Target, an archaeal ArnR1-like winged helix-turn-helix domain-containing protein: MFKKRRIKKDYDAALAEGETGDAEKILKENPWLQDYIEEDDDAEIGFKQICGAIGIMEDELHGPVPIDEVLYCLEMDFSNKMPASELESLLISLEAKNYIKNEAGGYTLTIEGGRICDNYLNKISRELHQELELDSI

Starting binder, a nanobody (VHH): EVQLVESGGGLVQTGDSLRLSCAASGSISRILEMAWFRQAPGKQRELVARVTNGGSIDYADFAKVRFTISRDTAKQTVYLQMSSLRPEDTAVYYCAVLGIVQLYWGQGTQVTVSS

Modelled complex:
């Protein structure tokens, strides 16, 4: 079980050092690692987290999500504190991509945004349960 | 950042009782599960007990009779009442809190049961 943590750590270190050949070898020998690889594009990660936050809050509020609730969820659940102005820019981009809608009272997910939300949250849930199992042995 | 703060460990005699507590230092959004694990020297970490958001409780076989997990959702606190302690219960006890997108672990509290 600690082997998986060490392997992930070695992969992250190889990437941080610019050793792409070493990183690729580790990935090839450990295919399960694909589920833990973070995307390189910070903007795409941000979009996924925002869709996730809107999905979570839409369920709790039973309706459109005000920007302040999105900010709160990002900070409290995703450990991603950002200025309101930055979130506003990302929300404009997400709306332009048809992932969210701006309705009376706040934002809601489109069908496409809902798919992004579900895929991202399900990936996180798998990662957390795997971490719990790894630490429990 | 939120941290779990454990307390209640120590050195006790066989047959004694201890109550472990674990509280969050700040607000944790959307707690799904709270749990206790233990790790004895030279052994793998193992589940002791867990309680879900809905109130379902699971115990490891060794804990079913002698240990009781409980929680105070208002205080974000989980407890482990340990009774009839034995030397084989000697371990570091860890709490864990599973949120919807984060997993929190405590630093552990030592429980030592002397014969």
């Amino acid at each position: 079980m600690f082997k998986k943590r060490r392997i992930k750590k070695d992969y992250d270190a190889a990437l941080a050092e610019g050793e792409t050949g070493d990183a690729e070898k580790i990935l090839k020998e450990n295919p399960w690692l694909q589920d833990y690889i973070e995307e390189d594009d910070d903007a795409e990660i941000g979009f996924k987290q925002i869709c996730g936050a809107i999905g979570i809050m839409e369920d709790e509020l039973h309706g459109p999500v005000p920007i302040d609730e999105v900010l709160y969820c990002l900070e409290m659940d995703f450990s991603n504190k950002m200025p309101a102005s930055e979130l506003e820019s990302l929300l404009i981009s997400l709306e332009a991509k048809n992932y969210i809608k701006n309705e009376a009272g706040g934002y809601t997910l489109t069908i496409e945004g809902g798919r992004i939300c579900d895929n991202y949250l399900n990936k996180i849930s798998r990662e957390l349960h795997q971490e719990l199992e790894l630490d429990s042995i | 950042e939120v941290q779990l703060v454990e307390s209640g460990g120590g050195l006790v005699q066989t047959g004694d009782s201890l109550r472990l507590s674990c509280a969050a230092s700040g607000s944790i959004s959307r707690i799904l599960e709270m749990a206790w694990f233990r790790q004895a020297p030279g052994k793998q970490r193992e589940l002791v007990a867990r309680v879900t958001n809905g109130g379902s409780i699971d115990y490891a076989d060794f804990a079913k009779v002698r240990f009781t997990i409980s929680r105070d959702t208002a205080k974000q606190t989980v407890y482990l009442q340990m009774s009839s302690l034995r030397p084989e219960d000697t371990a570091v006890y860890y709490c864990a809190v599973l949120g919807i997108v984060q997993l929190y672990w405590g630093q552990g509290t030592q429980v030592t049961v002397s014969s």

The site is mostly helical. Binder CDR1 meets the target's acidic Glu60 and Asp77, CDR3 reaches from target Ile56 and Phe78 to Leu128 and Leu132, and the framework covers target Leu132 and Ile137. All structures and binding effects here are predicted, not measured. Numbering is sequential along each chain, and every substitution is in the binder.

## Mutant 1

Leu103Gln replaces a CDR3 residue that packs against target Glu131 and Leu132. Predicted binding falls far below the starting design, and no reliable pose emerges. A polar amide may be a poor neighbour for target Leu132.

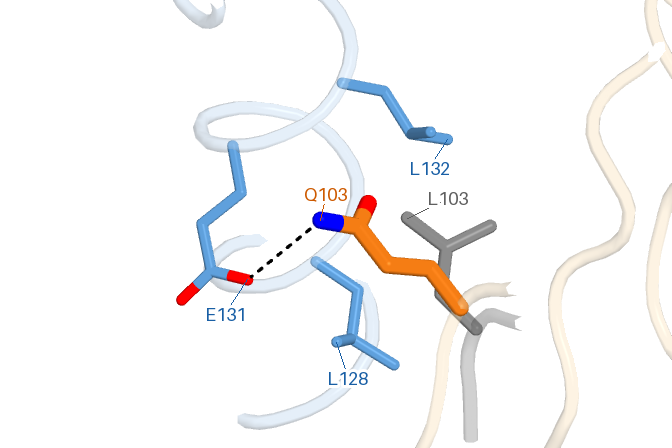
Leu103Gln near target Glu131 and Leu132, with the old side chain gray, the new one orange and target residues blue. Here and below, any dashes link polar atoms that lie close in one sampled model; only those that persist from model to model count as bonds in the text.

## Mutant 2

Arg30Asn removes a CDR1 side chain that contacts target Ile56 and forms salt bridges with Glu60 and Asp77. The mutant should bind less tightly. Asn30 keeps only a hydrogen bond to target Glu60, and binder Ser29 loses its bond to target Asp77. Asparagine seems unable to span both acids.

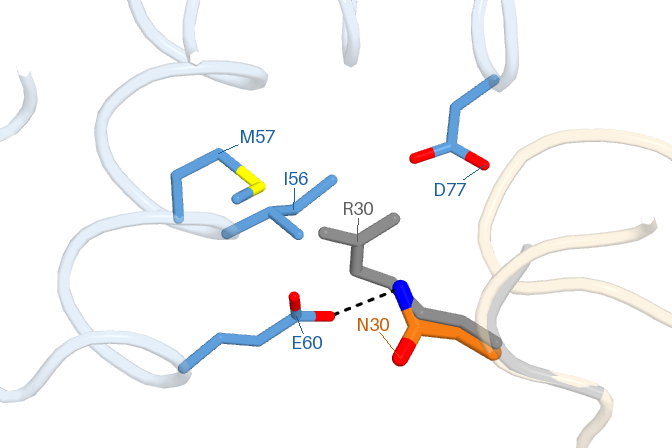
Arg30Asn near target Ile56, Glu60 and Asp77.

## Mutant 3

Ser27Pro in CDR1 joins Leu98Met and Gly99Glu in CDR3. Ser27 grazes target Met76, while Leu98 rests on target Leu128 and Gly99 brushes it. Modelled association deteriorates sharply. Without a dependable pose, no single cause can be identified.

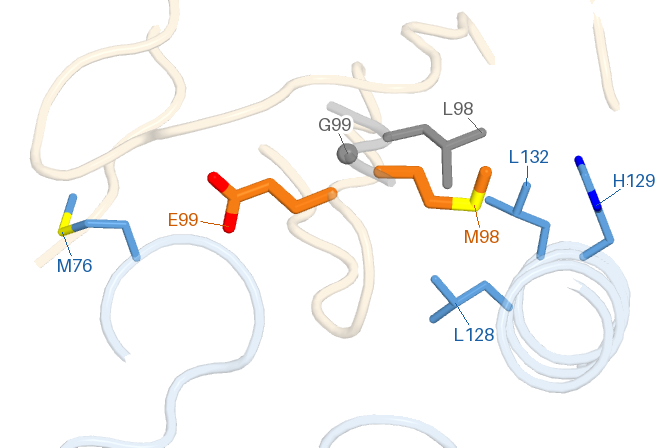
Leu98Met and Gly99Glu near target Leu128, His129 and Leu132.

## Mutant 4

Leu103Ala shortens the side chain lying against target Glu131 and Leu132. The prediction is rough parity, and the starting sequence remains the working design. Ala103 still touches target Leu132, and binder Glu33 gains a hydrogen bond to target His129. Glutamine's penalty therefore probably reflects more than lost leucine packing.

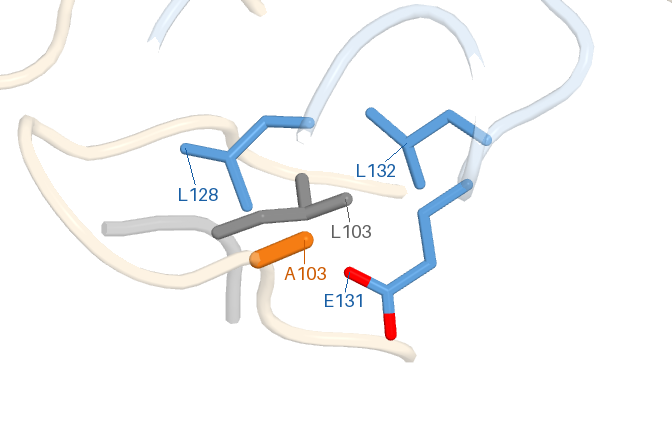
Leu103Ala near target Glu131 and Leu132.

## Mutant 5

Leu103Tyr puts an aromatic ring at the same position. The mutant should bind more tightly, and it becomes the working design. Tyr103 keeps both contacts, adds target Leu128 and Asp135, and hydrogen-bonds to the latter. The ring plausibly covers the leucines while presenting its hydroxyl to the acidic edge.

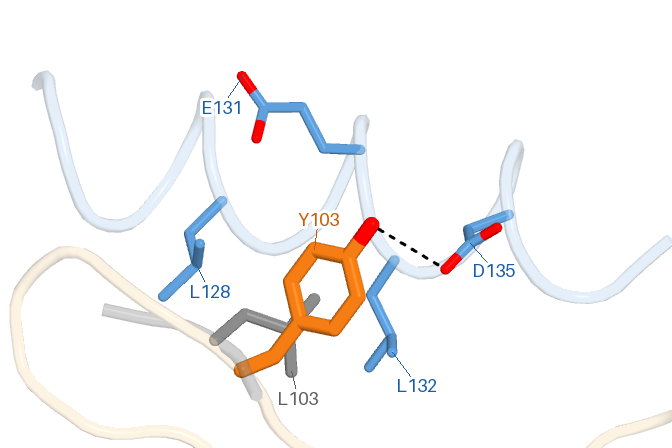
Leu103Tyr near target Leu128, Glu131, Leu132 and Asp135.

## Mutant 6

Arg30Phe, Gly99Glu and Gln102Arg replace, respectively, the partner of target Glu60 and Asp77, a light contact with Leu128, and a hydrogen bond to Ser79. Predicted association weakens greatly, with no trustworthy pose. Phenylalanine offers the acids no hydrogen-bond donor, though either other substitution could be responsible.

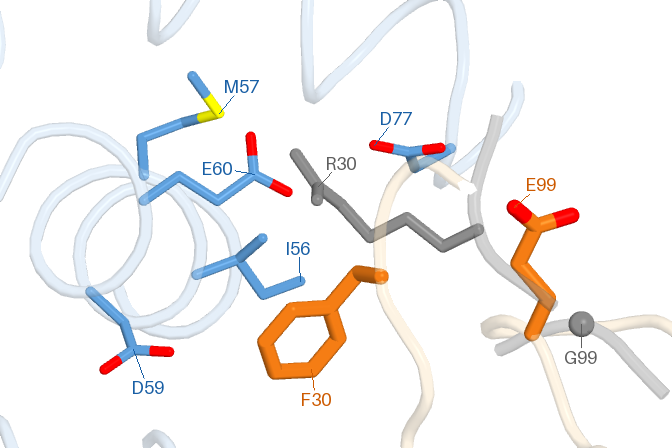
Arg30Phe and Gly99Glu, shown with target Ile56, Glu60 and Asp77.

## Mutant 7

Ser27Thr and Arg30His alter the CDR1 residues facing target Met76 and the acidic pair, while Ala96Ile enlarges a CDR3 residue with no steady contact. The result is a predicted gain, and all three carry forward.

Thr27 still only grazes target Met76. His30 retains target Ile56 and hydrogen-bonds to Glu60 and Asp77, also engaging Asp77 through its backbone. Ile96 reaches target Leu132, while framework Phe37 and Leu47 settle on target Leu134. Added polar and nonpolar contacts may both help, but their shares are unresolved.

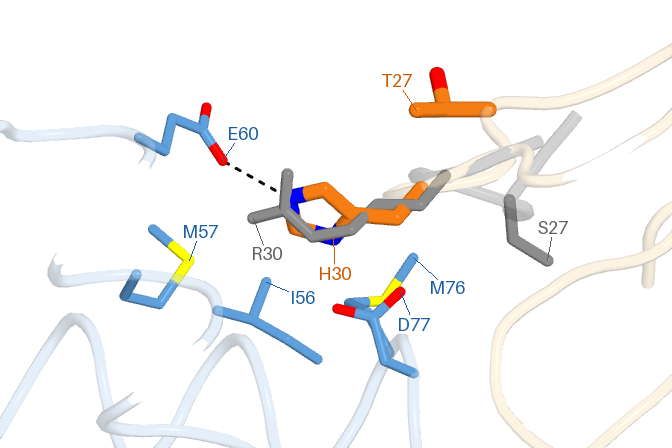
Arg30His and Ser27Thr near target Glu60, Met76 and Asp77.

## Mutant 8

Glu33Ser shortens the CDR1 partner of target His129, and Ile100Trp enlarges the CDR3 residue packed against target Ile56, Asp77 and Phe78. The mutant should bind far less tightly. No convincing pose forms; a lost hydrogen bond and crowding are both possible causes.

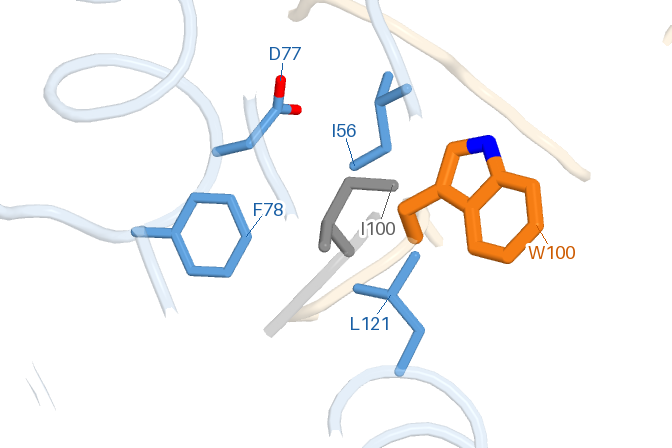
Ile100Trp near target Ile56, Asp77 and Phe78.

## Mutant 9

Glu33Arg, Leu98Phe and Ile100Val change the residues meeting target His129, Leu128 and the Ile56/Phe78 patch, respectively. Modelled association drops steeply, again without a reliable pose. Charge reversal cannot be separated from the two changes in shape.

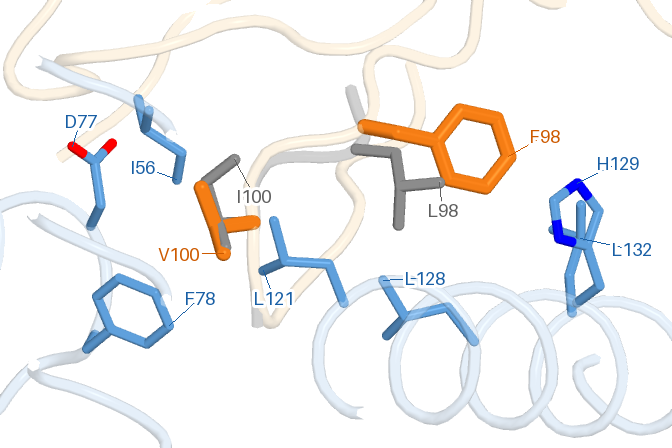
Ile100Val and Leu98Phe near target Ile56, Phe78 and Leu128.

## Mutant 10

Asp58Glu lengthens a CDR2 contact with target Ile137, and Leu98Trp enlarges the contact with target Leu128. A large loss is predicted. Glu58 finds no steady partner. Trp98 spreads onto target His129 and Leu132, but binder Phe37 and Leu47 leave target Leu134, suggesting that the bulk may unseat the framework.

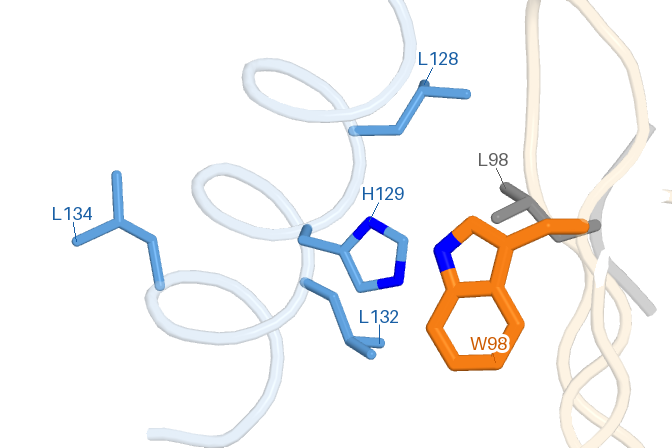
Leu98Trp near target Leu128, His129, Leu132 and Leu134.

## Mutant 11

His30Arg restores arginine opposite target Glu60 and Asp77. Tyr103Ala removes a ring that covers target Leu128 and Leu132 and now hydrogen-bonds to Glu131. The mutant should bind much less tightly. The salt bridges return without the backbone bond, and Ala103 scarcely reaches target Leu132. Losing the ring probably contributes, given its earlier benefit.

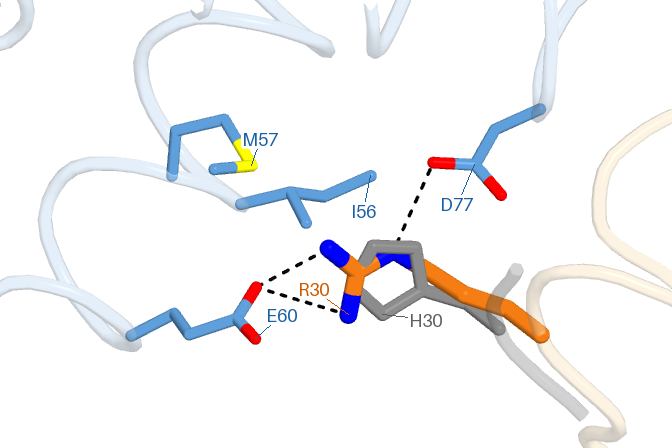
His30Arg near target Ile56, Glu60 and Asp77.

## Mutant 12

Ser29Thr alters a CDR1 hydrogen-bond partner of target Asp77. In CDR2, Arg50His replaces a residue bonded to target Asp135 and the Leu134 backbone, and Tyr59Ser one skimming Ile137. Predicted association deteriorates. Thr29 keeps its bond and adds target Tyr72 and Met76, but both CDR2 positions lose contact, which may outweigh that addition.

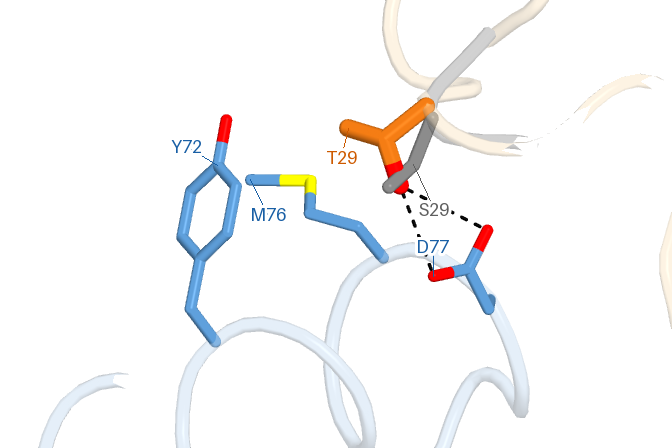
Ser29Thr near target Tyr72, Met76 and Asp77.

## Mutant 13

Leu98Asn places a polar group of similar size against target Leu128. The computed result is a large loss. Asn98 keeps the contact, but the pose shifts and the framework leaves target Leu134 and Ile137. Nonpolar character here may help hold the binder in register.

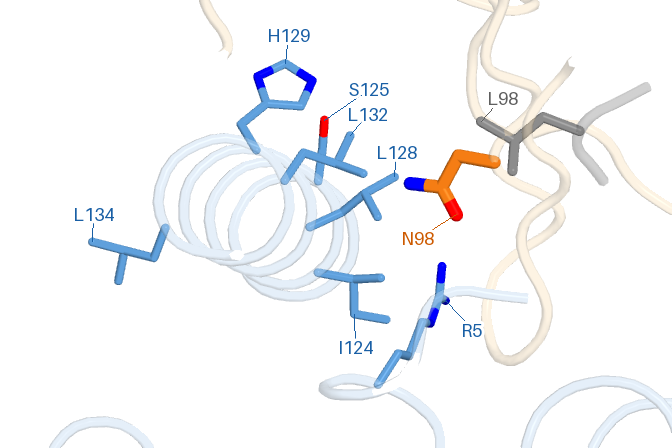
Leu98Asn near target Leu128, Leu132 and Leu134.

## Mutant 14

Thr27Val changes the light contact with target Met76, and Ile100Met the packing against target Ile56, Asp77 and Phe78. The mutant should bind far more weakly. Val27 packs more closely, but Met100 retains only target Ile56, and binder His30 loses its backbone bond. Flexible methionine may fit less well than branched isoleucine, though it is not tested alone.

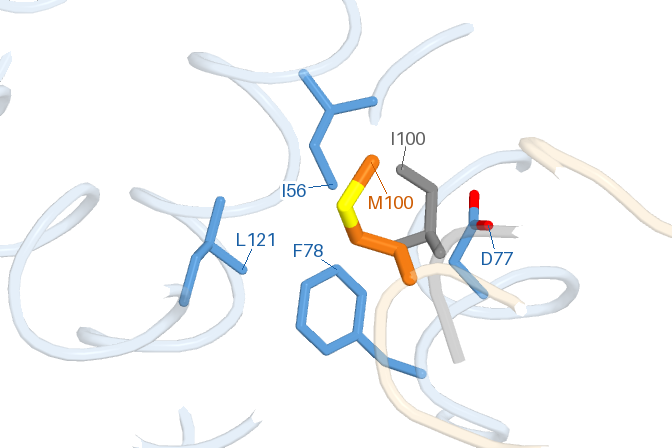
Ile100Met near target Ile56, Asp77 and Phe78.

## Mutant 15

Leu98Ser shrinks the side chain resting on target Leu128. Modelled association worsens greatly. Ser98 hardly touches that leucine, and the framework again leaves target Leu134 and Ile137. As with asparagine, a hydrophobic support appears to be missing.

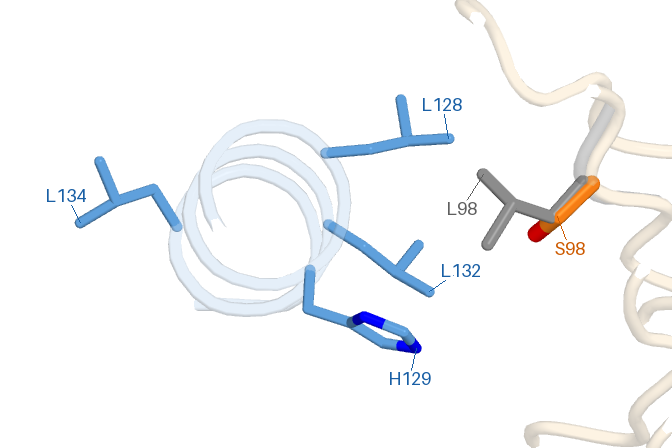
Leu98Ser near target Leu128, Leu132 and Leu134.

## Mutant 16

Ser29Gly removes a hydroxyl bonded to target Asp77, and Asp58Leu replaces the acid against target Ile137. Predicted binding shows a gain, and both enter the working design. Gly29 only brushes target Met76 and Asp77. Leu58 keeps target Ile137, and binder Arg50 adds packing on target Leu134 and Ile137. Leucine plausibly suits this nonpolar surface better than aspartate, although glycine may also contribute.

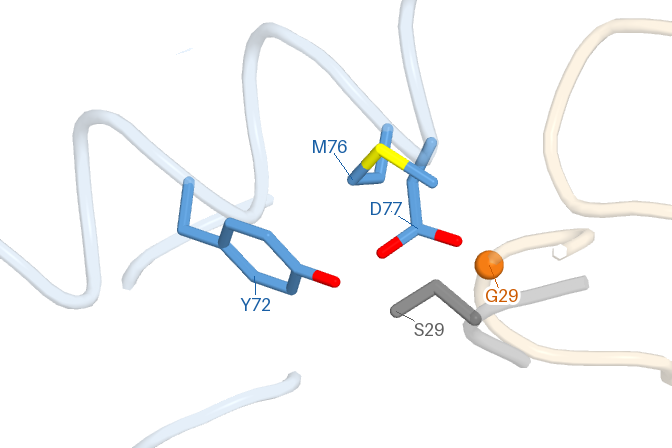
Ser29Gly near target Tyr72, Met76 and Asp77.

## Mutant 17

Arg50Met replaces a side chain that packs on target Leu134 and Ile137, bonds to the Leu134 backbone and forms a salt bridge with Asp135. The mutant should bind less tightly. Met50 retains only packing on target Leu134, suggesting that arginine's charged tip matters.

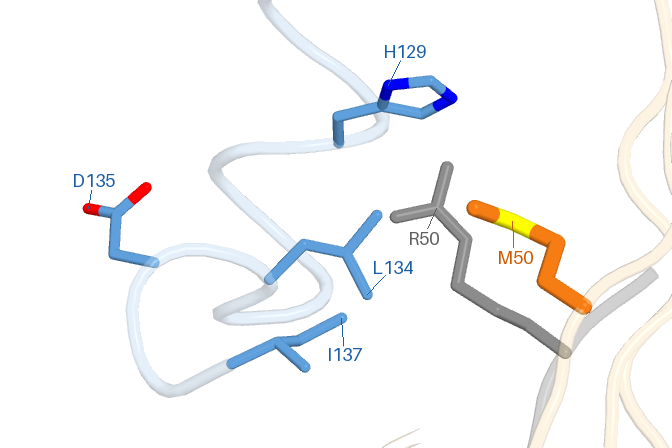
Arg50Met near target Leu134, Asp135 and Ile137.

## The resulting design

Mutant 16 is the best overall, combining Ser27Thr, Ser29Gly, Arg30His, Asp58Leu, Ala96Ile and Leu103Tyr. Its modelled interface is confident, and its predicted binding is far better than the starting design's.

Final sequence: EVQLVESGGGLVQTGDSLRLSCAASGTIGHILEMAWFRQAPGKQRELVARVTNGGSILYADFAKVRFTISRDTAKQTVYLQMSSLRPEDTAVYYCIVLGIVQYYWGQGTQVTVSS

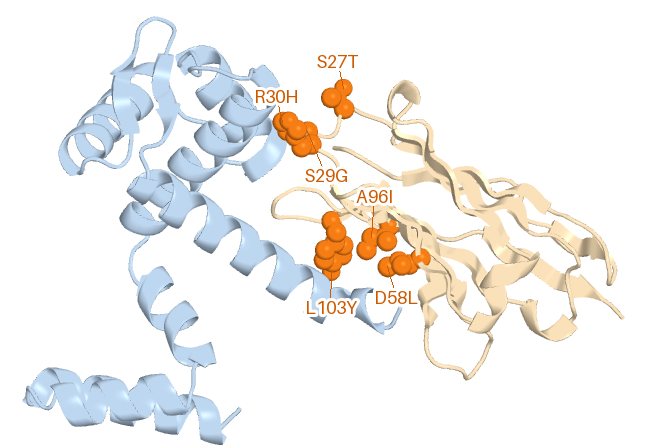
The final complex, with the target pale blue, the binder pale orange and side chains that differ from the start as orange spheres.

## What the target wants

Along target Leu128 and Leu132, the predictions favor leucine at binder position 98 and tyrosine at 103, supported by Ile96 and Trp105. At target Leu134 and Ile137, they favor nonpolar cover from binder Phe37, Leu47 and Leu58, with Arg50 pairing with target Asp135.

Target Glu60 and Asp77 appear to want a donor at binder position 30 that reaches both, as histidine and arginine do. Binder Ile100 and Val101 cover target Phe78, while binder Glu33 and Gln102 bond to target His129 and Ser79. Evidence for Thr27, Gly29, His30, Leu58 and Ile96 comes only from combined substitutions.

The predictions argue against small polar residues at binder position 98, glutamine at 103, asparagine at 30 and methionine at 50. Aromatics at 98, glutamate at 99 and replacements at 33 or 100 also fare poorly, though only in combinations.